Q: The target is a DUF2808 domain-containing protein from Chroococcales: MPTQNFRNLSIGLLIGFGLSSMTVVAQTNQQSEQIPKNCQELKEITTNQTHIRKKIDSVGRKNYNADFAVPAGEKFTSFKAVMLPENDATYGVTINLKYGDQSVSTALQKNVQMKRGETYTLPFQSSTEKQPYQVNFNISGANNNAYTISLMACK

The starting design is a 71-residue minibinder: EEEEDDDDDDDMTPEQYAKYEARREFVSLILRLYYKGIMSDSIFKEFMKNSRSFTYEELEKLVEILKEALQ

Predicted structure:
Amino acid sequence: MPTQNFRNLSIGLLIGFGLSSMTVVAQTNQQSEQIPKNCQELKEITTNQTHIRKKIDSVGRKNYNADFAVPAGEKFTSFKAVMLPENDATYGVTINLKYGDQSVSTALQKNVQMKRGETYTLPFQSSTEKQPYQVNFNISGANNNAYTISLMACK
Amino acid sequence: EEEEDDDDDDDMTPEQYAKYEARREFVSLILRLYYKGIMSDSIFKEFMKNSRSFTYEELEKLVEILKEALQ
């Protein structure tokens, strides 16, 4: 009797169906409404909020990623990251674009001297015709530094 | 006079951090499956709606299942 009780907790999950490798990319218009100023705020994937506060804690290593979802079916020409630091500090900012073909490109990598309470806007764009589905922020800095990030996608 | 600032009240415990990382991976996987057309709109919306209410153990299991679906 081999082990046959695998995932008996996975109730109501229907993953094994329609697993088809058809590439249907042109089928999404989840939001046809455009923001009047040609940009829209994207949502952070773990909170579904447009703004997220991060703090670099004393163990320092694992809480630096923030990821924002890019709506499918829309074509954006540029992005603007907005950071609001709570500390005077130099922040290491790395922004990565993730694509559906599993490739990743680094759109920005720089150290930025920031002042507490001032807003910093960091523009970037994809250098390819591929549309990213997700934007990753990896922000480094000194322990106890904190900041709020948001991201806009612009047409 | 009150000069009292709690600047240090949002450190994650190791458990909170592990759950946060599992949720981040879970949402990344469902976004990728949806972009590739493998996941239906209705299932995607339910997963996005419920992503914050799963327990850590549920997130770990879902991540394993979704990774297998991606091959």
């Amino acid at each position: 009797m081999p082990t046959q009780n695998f995932r008996n907790l996975s109730i109501g999950l229907l993953i094994g169906f329609g697993l088809s490798s058809m590439t249907v990319v042109a089928q999404t218009n989840q939001q046809s409404e455009q923001i009047p100023k040609n940009c829209q705020e994207l949502k952070e994937i773990t909170t579904n909020q447009t703004h997220i506060r991060k703090k670099i804690d004393s163990v320092g290593r694992k809480n630096y990623n923030a990821d924002f979802a890019v709506p499918a079916g829309e074509k954006f020409t540029s992005f603007k990251a907005v950071m609001l630091p709570e500390n005077d500090a130099t922040y290491g900012v790395t922004i990565n674009l993730k694509y559906g073909d599993q490739s990743v490109s680094t759109a920005l990598q720089k150290n930025v001297q920031m002042k507490r309470g001032e807003t910093y806007t960091l523009p970037f764009q994809s250098s390819t015709e591929k549309q990213p589905y997700q934007v990753n922020f990896n922000i480094s800095g000194a322990n106890n530094n904190a900041y709020t990030i948001s991201l806009m996608a612009c047409k | 006079e009150e000069e009292e600032d709690d600047d240090d009240d949002d450190d994650m415990t190791p458990e909170q951090y592990a759950k946060y990382e599992a949720r981040r991976e879970f949402v990344s996987l469902i976004l990728r499956l949806y972009y590739k057309g493998i996941m239906s709109d209705s299932i995607f919306k339910e997963f996005m709606k419920n992503s914050r209410s799963f327990t850590y153990e549920e997130l770990e299991k879902l991540v394993e299942i979704l990774k297998e679906a991606l091959q």

How does it sit?

A: Mainly on its second helix, where Tyr20, Arg24, Val27, Leu31, Arg32 and Tyr35 cover a surface including target Ile45, Thr46, Asp67 and Tyr133. Binder Asp10 and Asp11 form salt bridges with target Arg53 and Lys55. All structures and binding effects here are a prediction model's presumably reasonable guesses, not measurements.

Q: Call the best binder so far the parent. What comes of glycine in place of its Asp9, threonine in place of Ser28 and glutamine in place of Glu68?

A: Predicted affinity is about unchanged, so the parent stays. Threonine keeps serine's hydrogen bond to target Gln134 and adds packing there and on Tyr133, but the pose shifts and binder Leu31 leaves target Ile45, perhaps cancelling any gain.

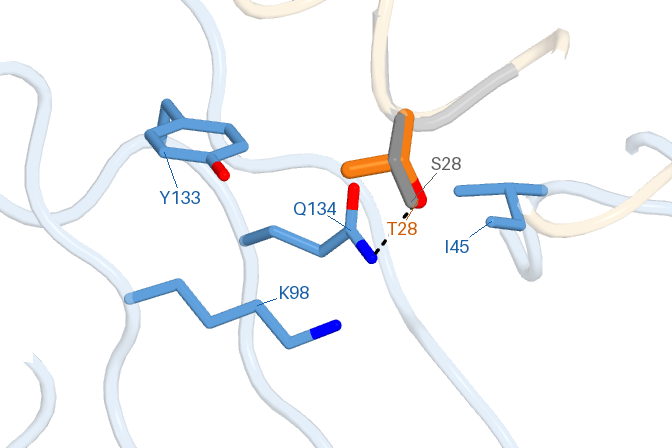
Threonine (orange) in place of Ser28 (gray), with target Tyr133 and Gln134 (blue). Each close-up shows one of several predicted models, with close polar atoms joined by dashes; the text counts only contacts that most of the models share.

Q: And tyrosine in place of Arg24, glutamate in place of Ile43 and lysine in place of Glu68?

A: This mutant is predicted to destabilize the complex and has no reliable pose. Only Arg24 has steady target contacts in the parent, including a salt bridge to target Asp67 that tyrosine cannot form, but its role isn't isolated.

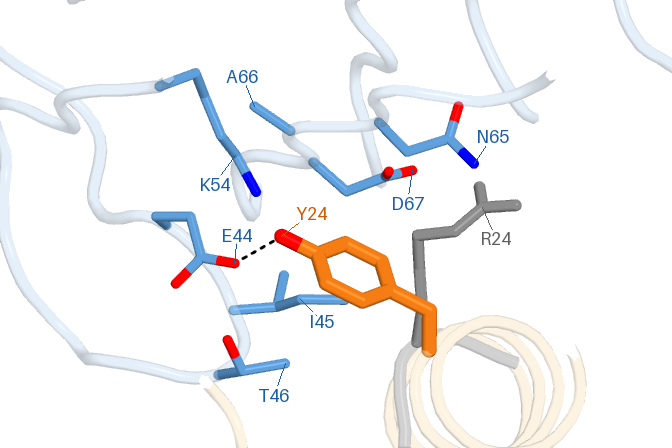
Tyrosine in place of Arg24, with target Ile45 and Asp67.

Q: Phenylalanine in place of Asp8, with valine in place of Leu31?

A: The calculation strongly disfavors them, leaving the pose uncertain. Asp8 only grazes the target, whereas Leu31 nestles against target Ile45, Ala69 and Tyr133. Shorter valine may fill that hydrophobic patch poorly.

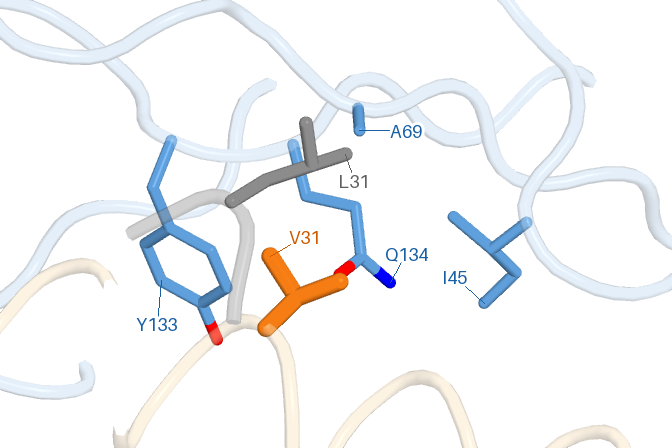
Valine in place of Leu31, with target Ile45, Ala69 and Tyr133.

Q: What about lysine in place of Arg24, phenylalanine in place of Leu31 and valine in place of Ile65?

A: They are expected to reduce affinity sharply, and no dependable pose emerges. Lysine keeps the charge facing target Asp67 but lacks arginine's broad hydrogen-bonding group, while phenylalanine may crowd leucine's site.

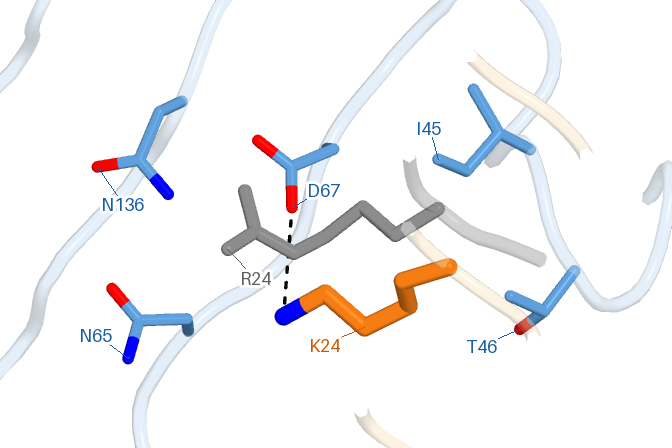
Lysine in place of Arg24, with target Asn65 and Asp67.

Q: Phenylalanine in place of Asp8, together with tyrosine in place of Arg24?

A: The modelled interaction gets weaker. Losing the salt bridge to target Asp67 may matter in this background, though the mutant's placement is too uncertain to tell.

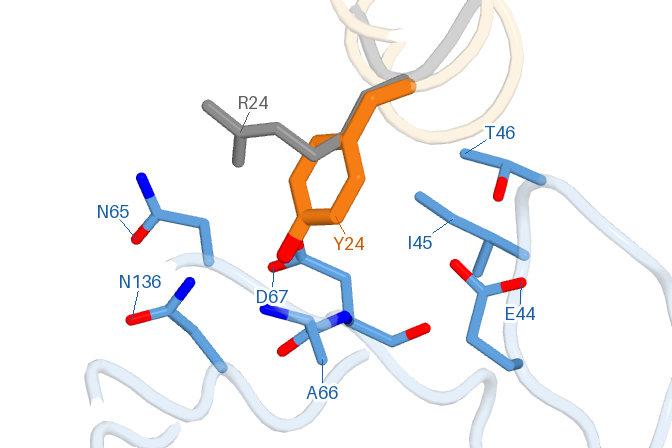
Tyrosine in place of Arg24, overlaid on the parent's pose by target Asp67.

Q: And tyrosine in place of Arg24 with alanine in place of Ile65?

A: That is far inferior by the score, with no trustworthy pose. Ile65, in the fourth helix, has no steady target contact, so contacts don't explain the steeper drop.

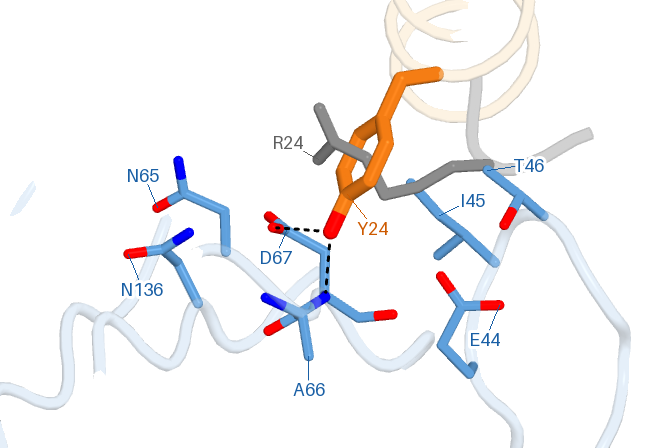
Tyrosine in place of Arg24, with target Thr46 and Asp67.

Q: Serine in place of Asp7 and glutamate in place of Asp11?

A: The modelled interaction holds about level, and the parent stays. Neither new residue engages the target steadily, suggesting that Asp11's salt bridge to target Lys55, offset by repulsion from target Asp57, is worth little.

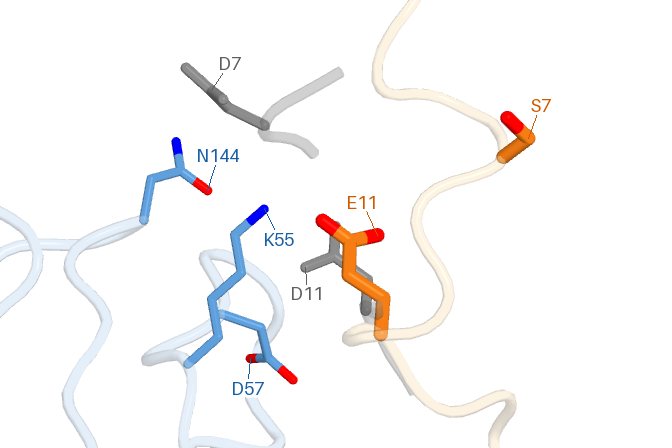
Serine and glutamate in place of Asp7 and Asp11, with target Lys55 and Asp57.

Q: How about tyrosine in place of Arg23 and valine in place of Ile65?

A: The pair is disfavored by the calculation and cannot be placed reliably. Arg23 merely brushes target Thr46, so the contacts offer little explanation.

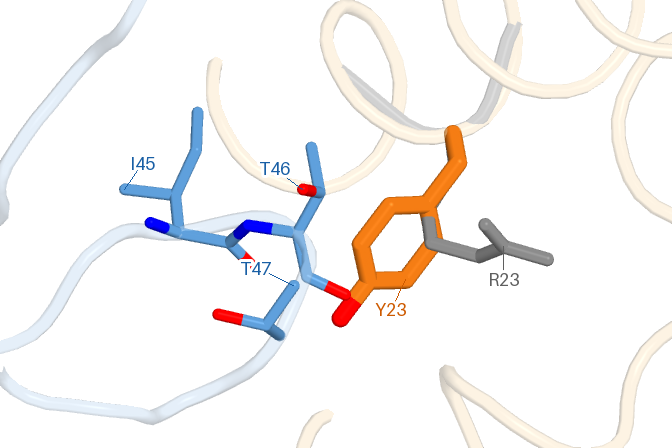
Tyrosine in place of Arg23, overlaid on the parent's pose by target Thr46.

Q: Glycine in place of Asp11, tryptophan in place of Glu21 and glutamate in place of Ser28?

A: These are predicted to destabilize the complex greatly, leaving its arrangement unclear. Glycine removes a salt bridge, and glutamate may fit poorly where small Ser28 hydrogen-bonds to target Gln134. Glu21 has no steady contact to lose.

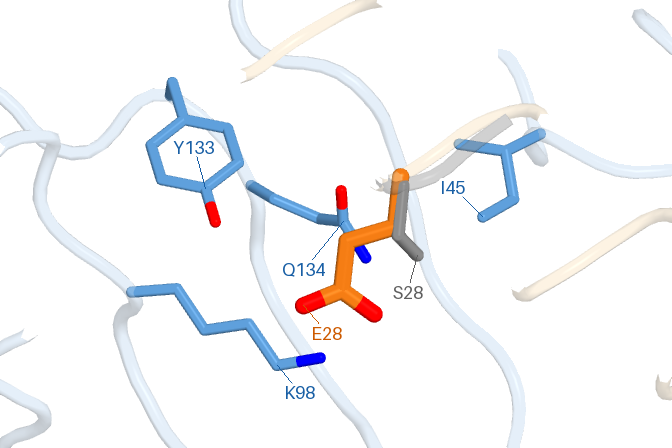
Glutamate in place of Ser28, overlaid on the parent's pose by target Gln134.

Q: Glutamate in place of Asp7, tyrosine in place of Arg24 and histidine in place of Tyr35?

A: This mutant is expected to enhance affinity and becomes the parent. Tyr24 keeps arginine's packing and trades the salt bridge to target Asp67 for a hydrogen bond, avoiding repulsion from target Lys98. His35 still meets target Tyr133, adding contact with target Ala72 and a hydrogen bond to target Val70's backbone. Glu7 has no steady target partner.

The pose shifts, bringing binder Tyr34 onto target Ala72 and binder Leu31 off target Ile45. Given the earlier mutants, tyrosine's value seems to depend on its companions.

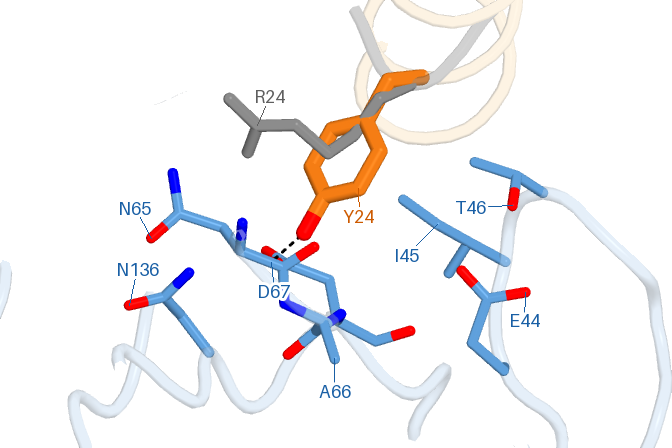
Tyrosine in place of Arg24, with target Ile45, Thr46, Asn65 and Asp67.

Q: From this parent, leucine in place of Asp8, arginine in place of Tyr24 and histidine in place of Leu31?

A: The modelled interaction gets much weaker, with no settled pose. Arginine serves in the starting design, so suspicion falls more on polar histidine, replacing leucine against target Ala69 and Tyr133.

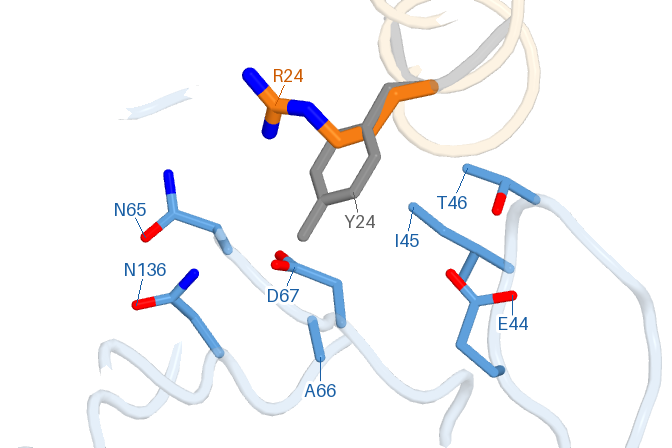
Arginine in place of Tyr24, overlaid on the parent's pose by target Asp67.

Q: Phenylalanine in place of Asp6 and glutamate in place of His35?

A: By the score, this is far inferior, and its pose is unresolved. Asp6 lacks steady target contacts, so the likelier cause is exchanging a ring for a carboxylate beside target Ala72 and Tyr133.

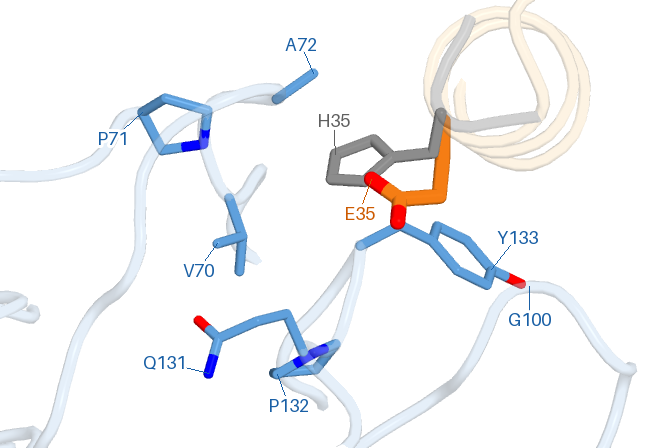
Glutamate in place of His35, overlaid on the parent's pose by target Ala72 and Tyr133.

Q: What of alanine in place of Asp6 and lysine in place of Leu31?

A: Expected affinity falls steeply, and the binder finds no convincing position. Burying a charge against target Ala69 and Tyr133 is probably costly.

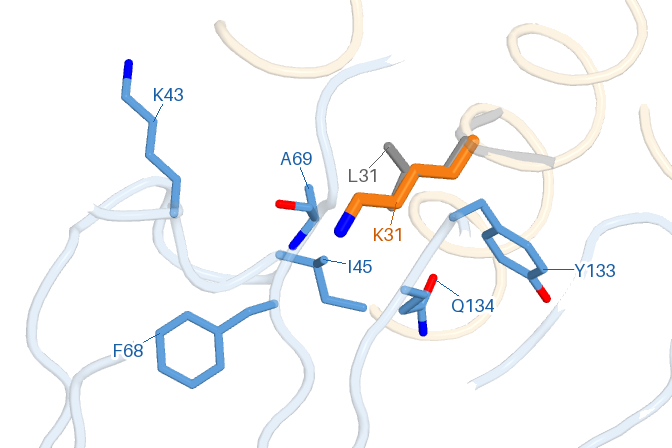
Lysine in place of Leu31, overlaid on the parent's pose by target Ala69 and Tyr133.

Q: Tryptophan in place of Tyr17 and serine in place of Arg32?

A: Together they are heavily disfavored by the calculation, with no clear pose. Tryptophan may be too bulky where Tyr17 rests on target Arg61, and serine too short to reach arginine's partners, target Gln102 and Tyr133.

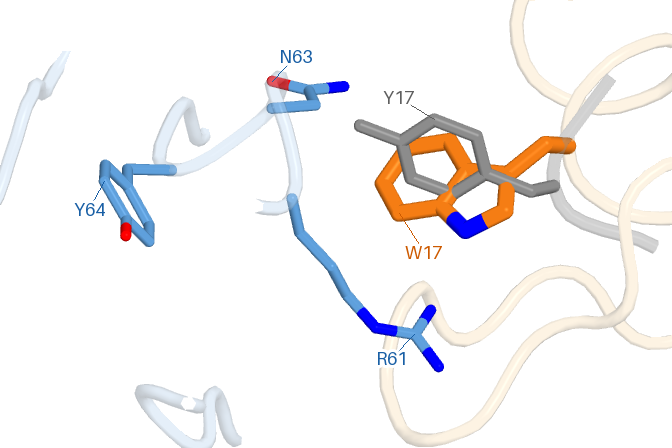
Tryptophan in place of Tyr17, with target Arg61 and Tyr64.

Q: Phenylalanine in place of Asp8 and alanine in place of Ile65?

A: They are predicted to stabilize the complex, and both carry forward. Phe8 only skims target Arg53 and Asn63, Ala65 makes no steady target contact, and binder Leu31 slips off target Tyr133. The contacts don't explain this gain.

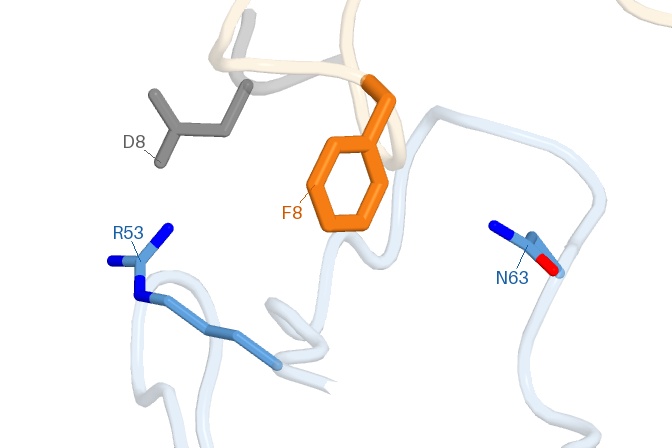
Phenylalanine in place of Asp8, with target Arg53 and Asn63.

Q: Glycine in place of Asp10 and proline in place of Ser40?

A: The modelled interaction gets stronger, making this the parent. Glycine gives up Asp10's salt bridge, now with target Lys55, but also its repulsion from target Asp57. Pro40 has no steady target contact and may stiffen its loop. Binder Leu31 regains target Tyr133. Either mutation could be responsible.

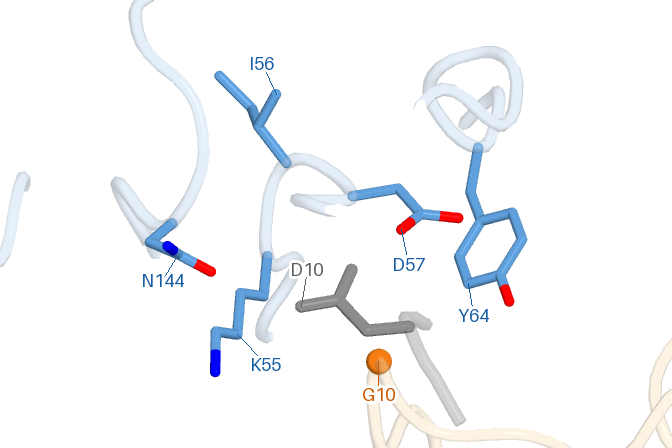
Glycine in place of Asp10, with target Lys55 and Asp57.

Q: Aspartate in place of Phe8, proline in place of Leu31 and phenylalanine in place of His35?

A: These are expected to reduce affinity greatly, and the pose is undetermined. Proline probably disrupts the main binding helix. Phenylalanine cannot supply histidine's hydrogen bond to target Val70, and the ring now resting on target Lys54, Phe8, is gone.

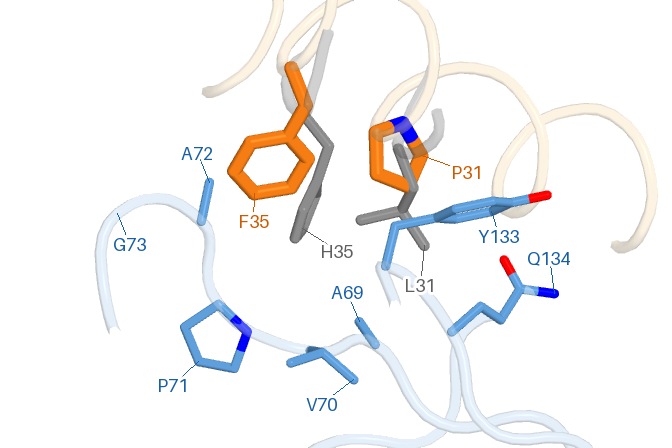
Proline and phenylalanine in place of Leu31 and His35, overlaid on the parent's pose by target Ala69, Val70 and Tyr133.

Q: Leucine in place of both Arg32 and Lys36?

A: The calculation favors this mutant, which becomes the parent. Leu32 retains contact with target Gly100, Gln102 and Tyr133, and Leu36 with target Gly100, suggesting that this patch needs nonpolar packing more than charge. As the pose shifts, binder Tyr20 and Arg52 gain hydrogen bonds to target Lys54 and the Thr46 backbone, respectively, while binder His35 loses target Val70 and Ala72.

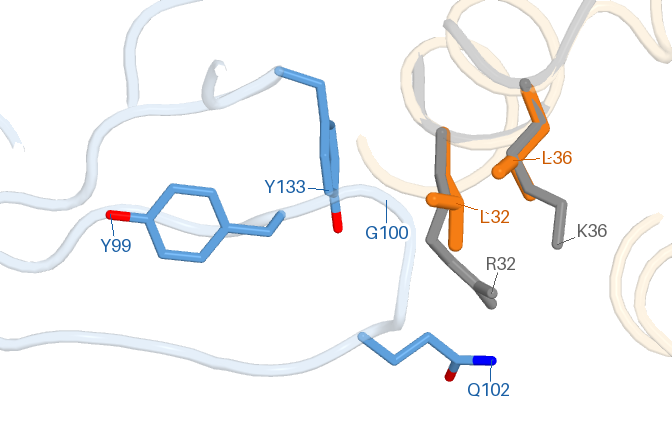
Leucines in place of Arg32 and Lys36, with target Gly100, Gln102 and Tyr133.

Q: Which design is best overall?

A: This one, far superior to the start by the score: EEEEDDEFDGDMTPEQYAKYEARYEFVSLILLLYHLGIMPDSIFKEFMKNSRSFTYEELEKLVEALKEALQ

It carries Glu7, Phe8, Gly10, Tyr24, Leu32, His35, Leu36, Pro40 and Ala65, and its interface is confidently predicted.

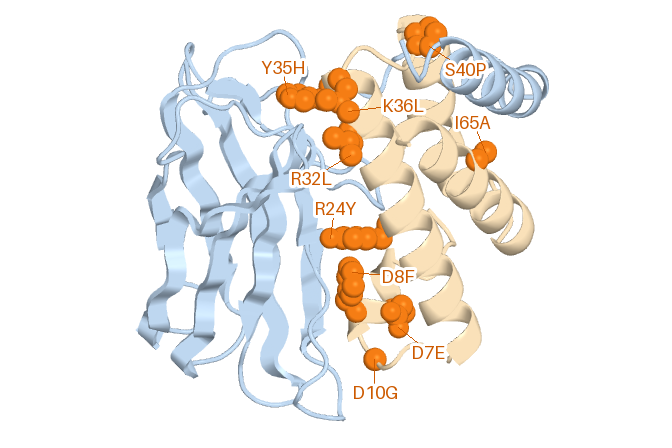
The final complex, with the target pale blue, the binder pale orange and mutated side chains as orange spheres.

Q: So what does this target want from a binder?

A: The predictions favor a helix with nonpolar side chains at 27, 31, 32 and 36, covering target Ile45, Ala69, Gly100 and Tyr133. Leucine looks especially important at 31, since every mutant replacing it fares far worse, though always alongside other mutations.

Around these, they favor hydrogen-bonding groups: binder Tyr20 for target Lys54 and Asn65, a small hydroxyl at 28 for target Gln134, and binder Tyr24 for target Asp67 and Lys98. That tyrosine is favored only in designs also carrying Glu7 and His35, whose ring lies against target Tyr133. The acidic loop's salt bridges appear more dispensable.

The predictions argue against shorter, bulkier, polar or helix-breaking residues at 31, glutamate at 28 or 35, and serine at 32, with each warning inferred from combined mutations.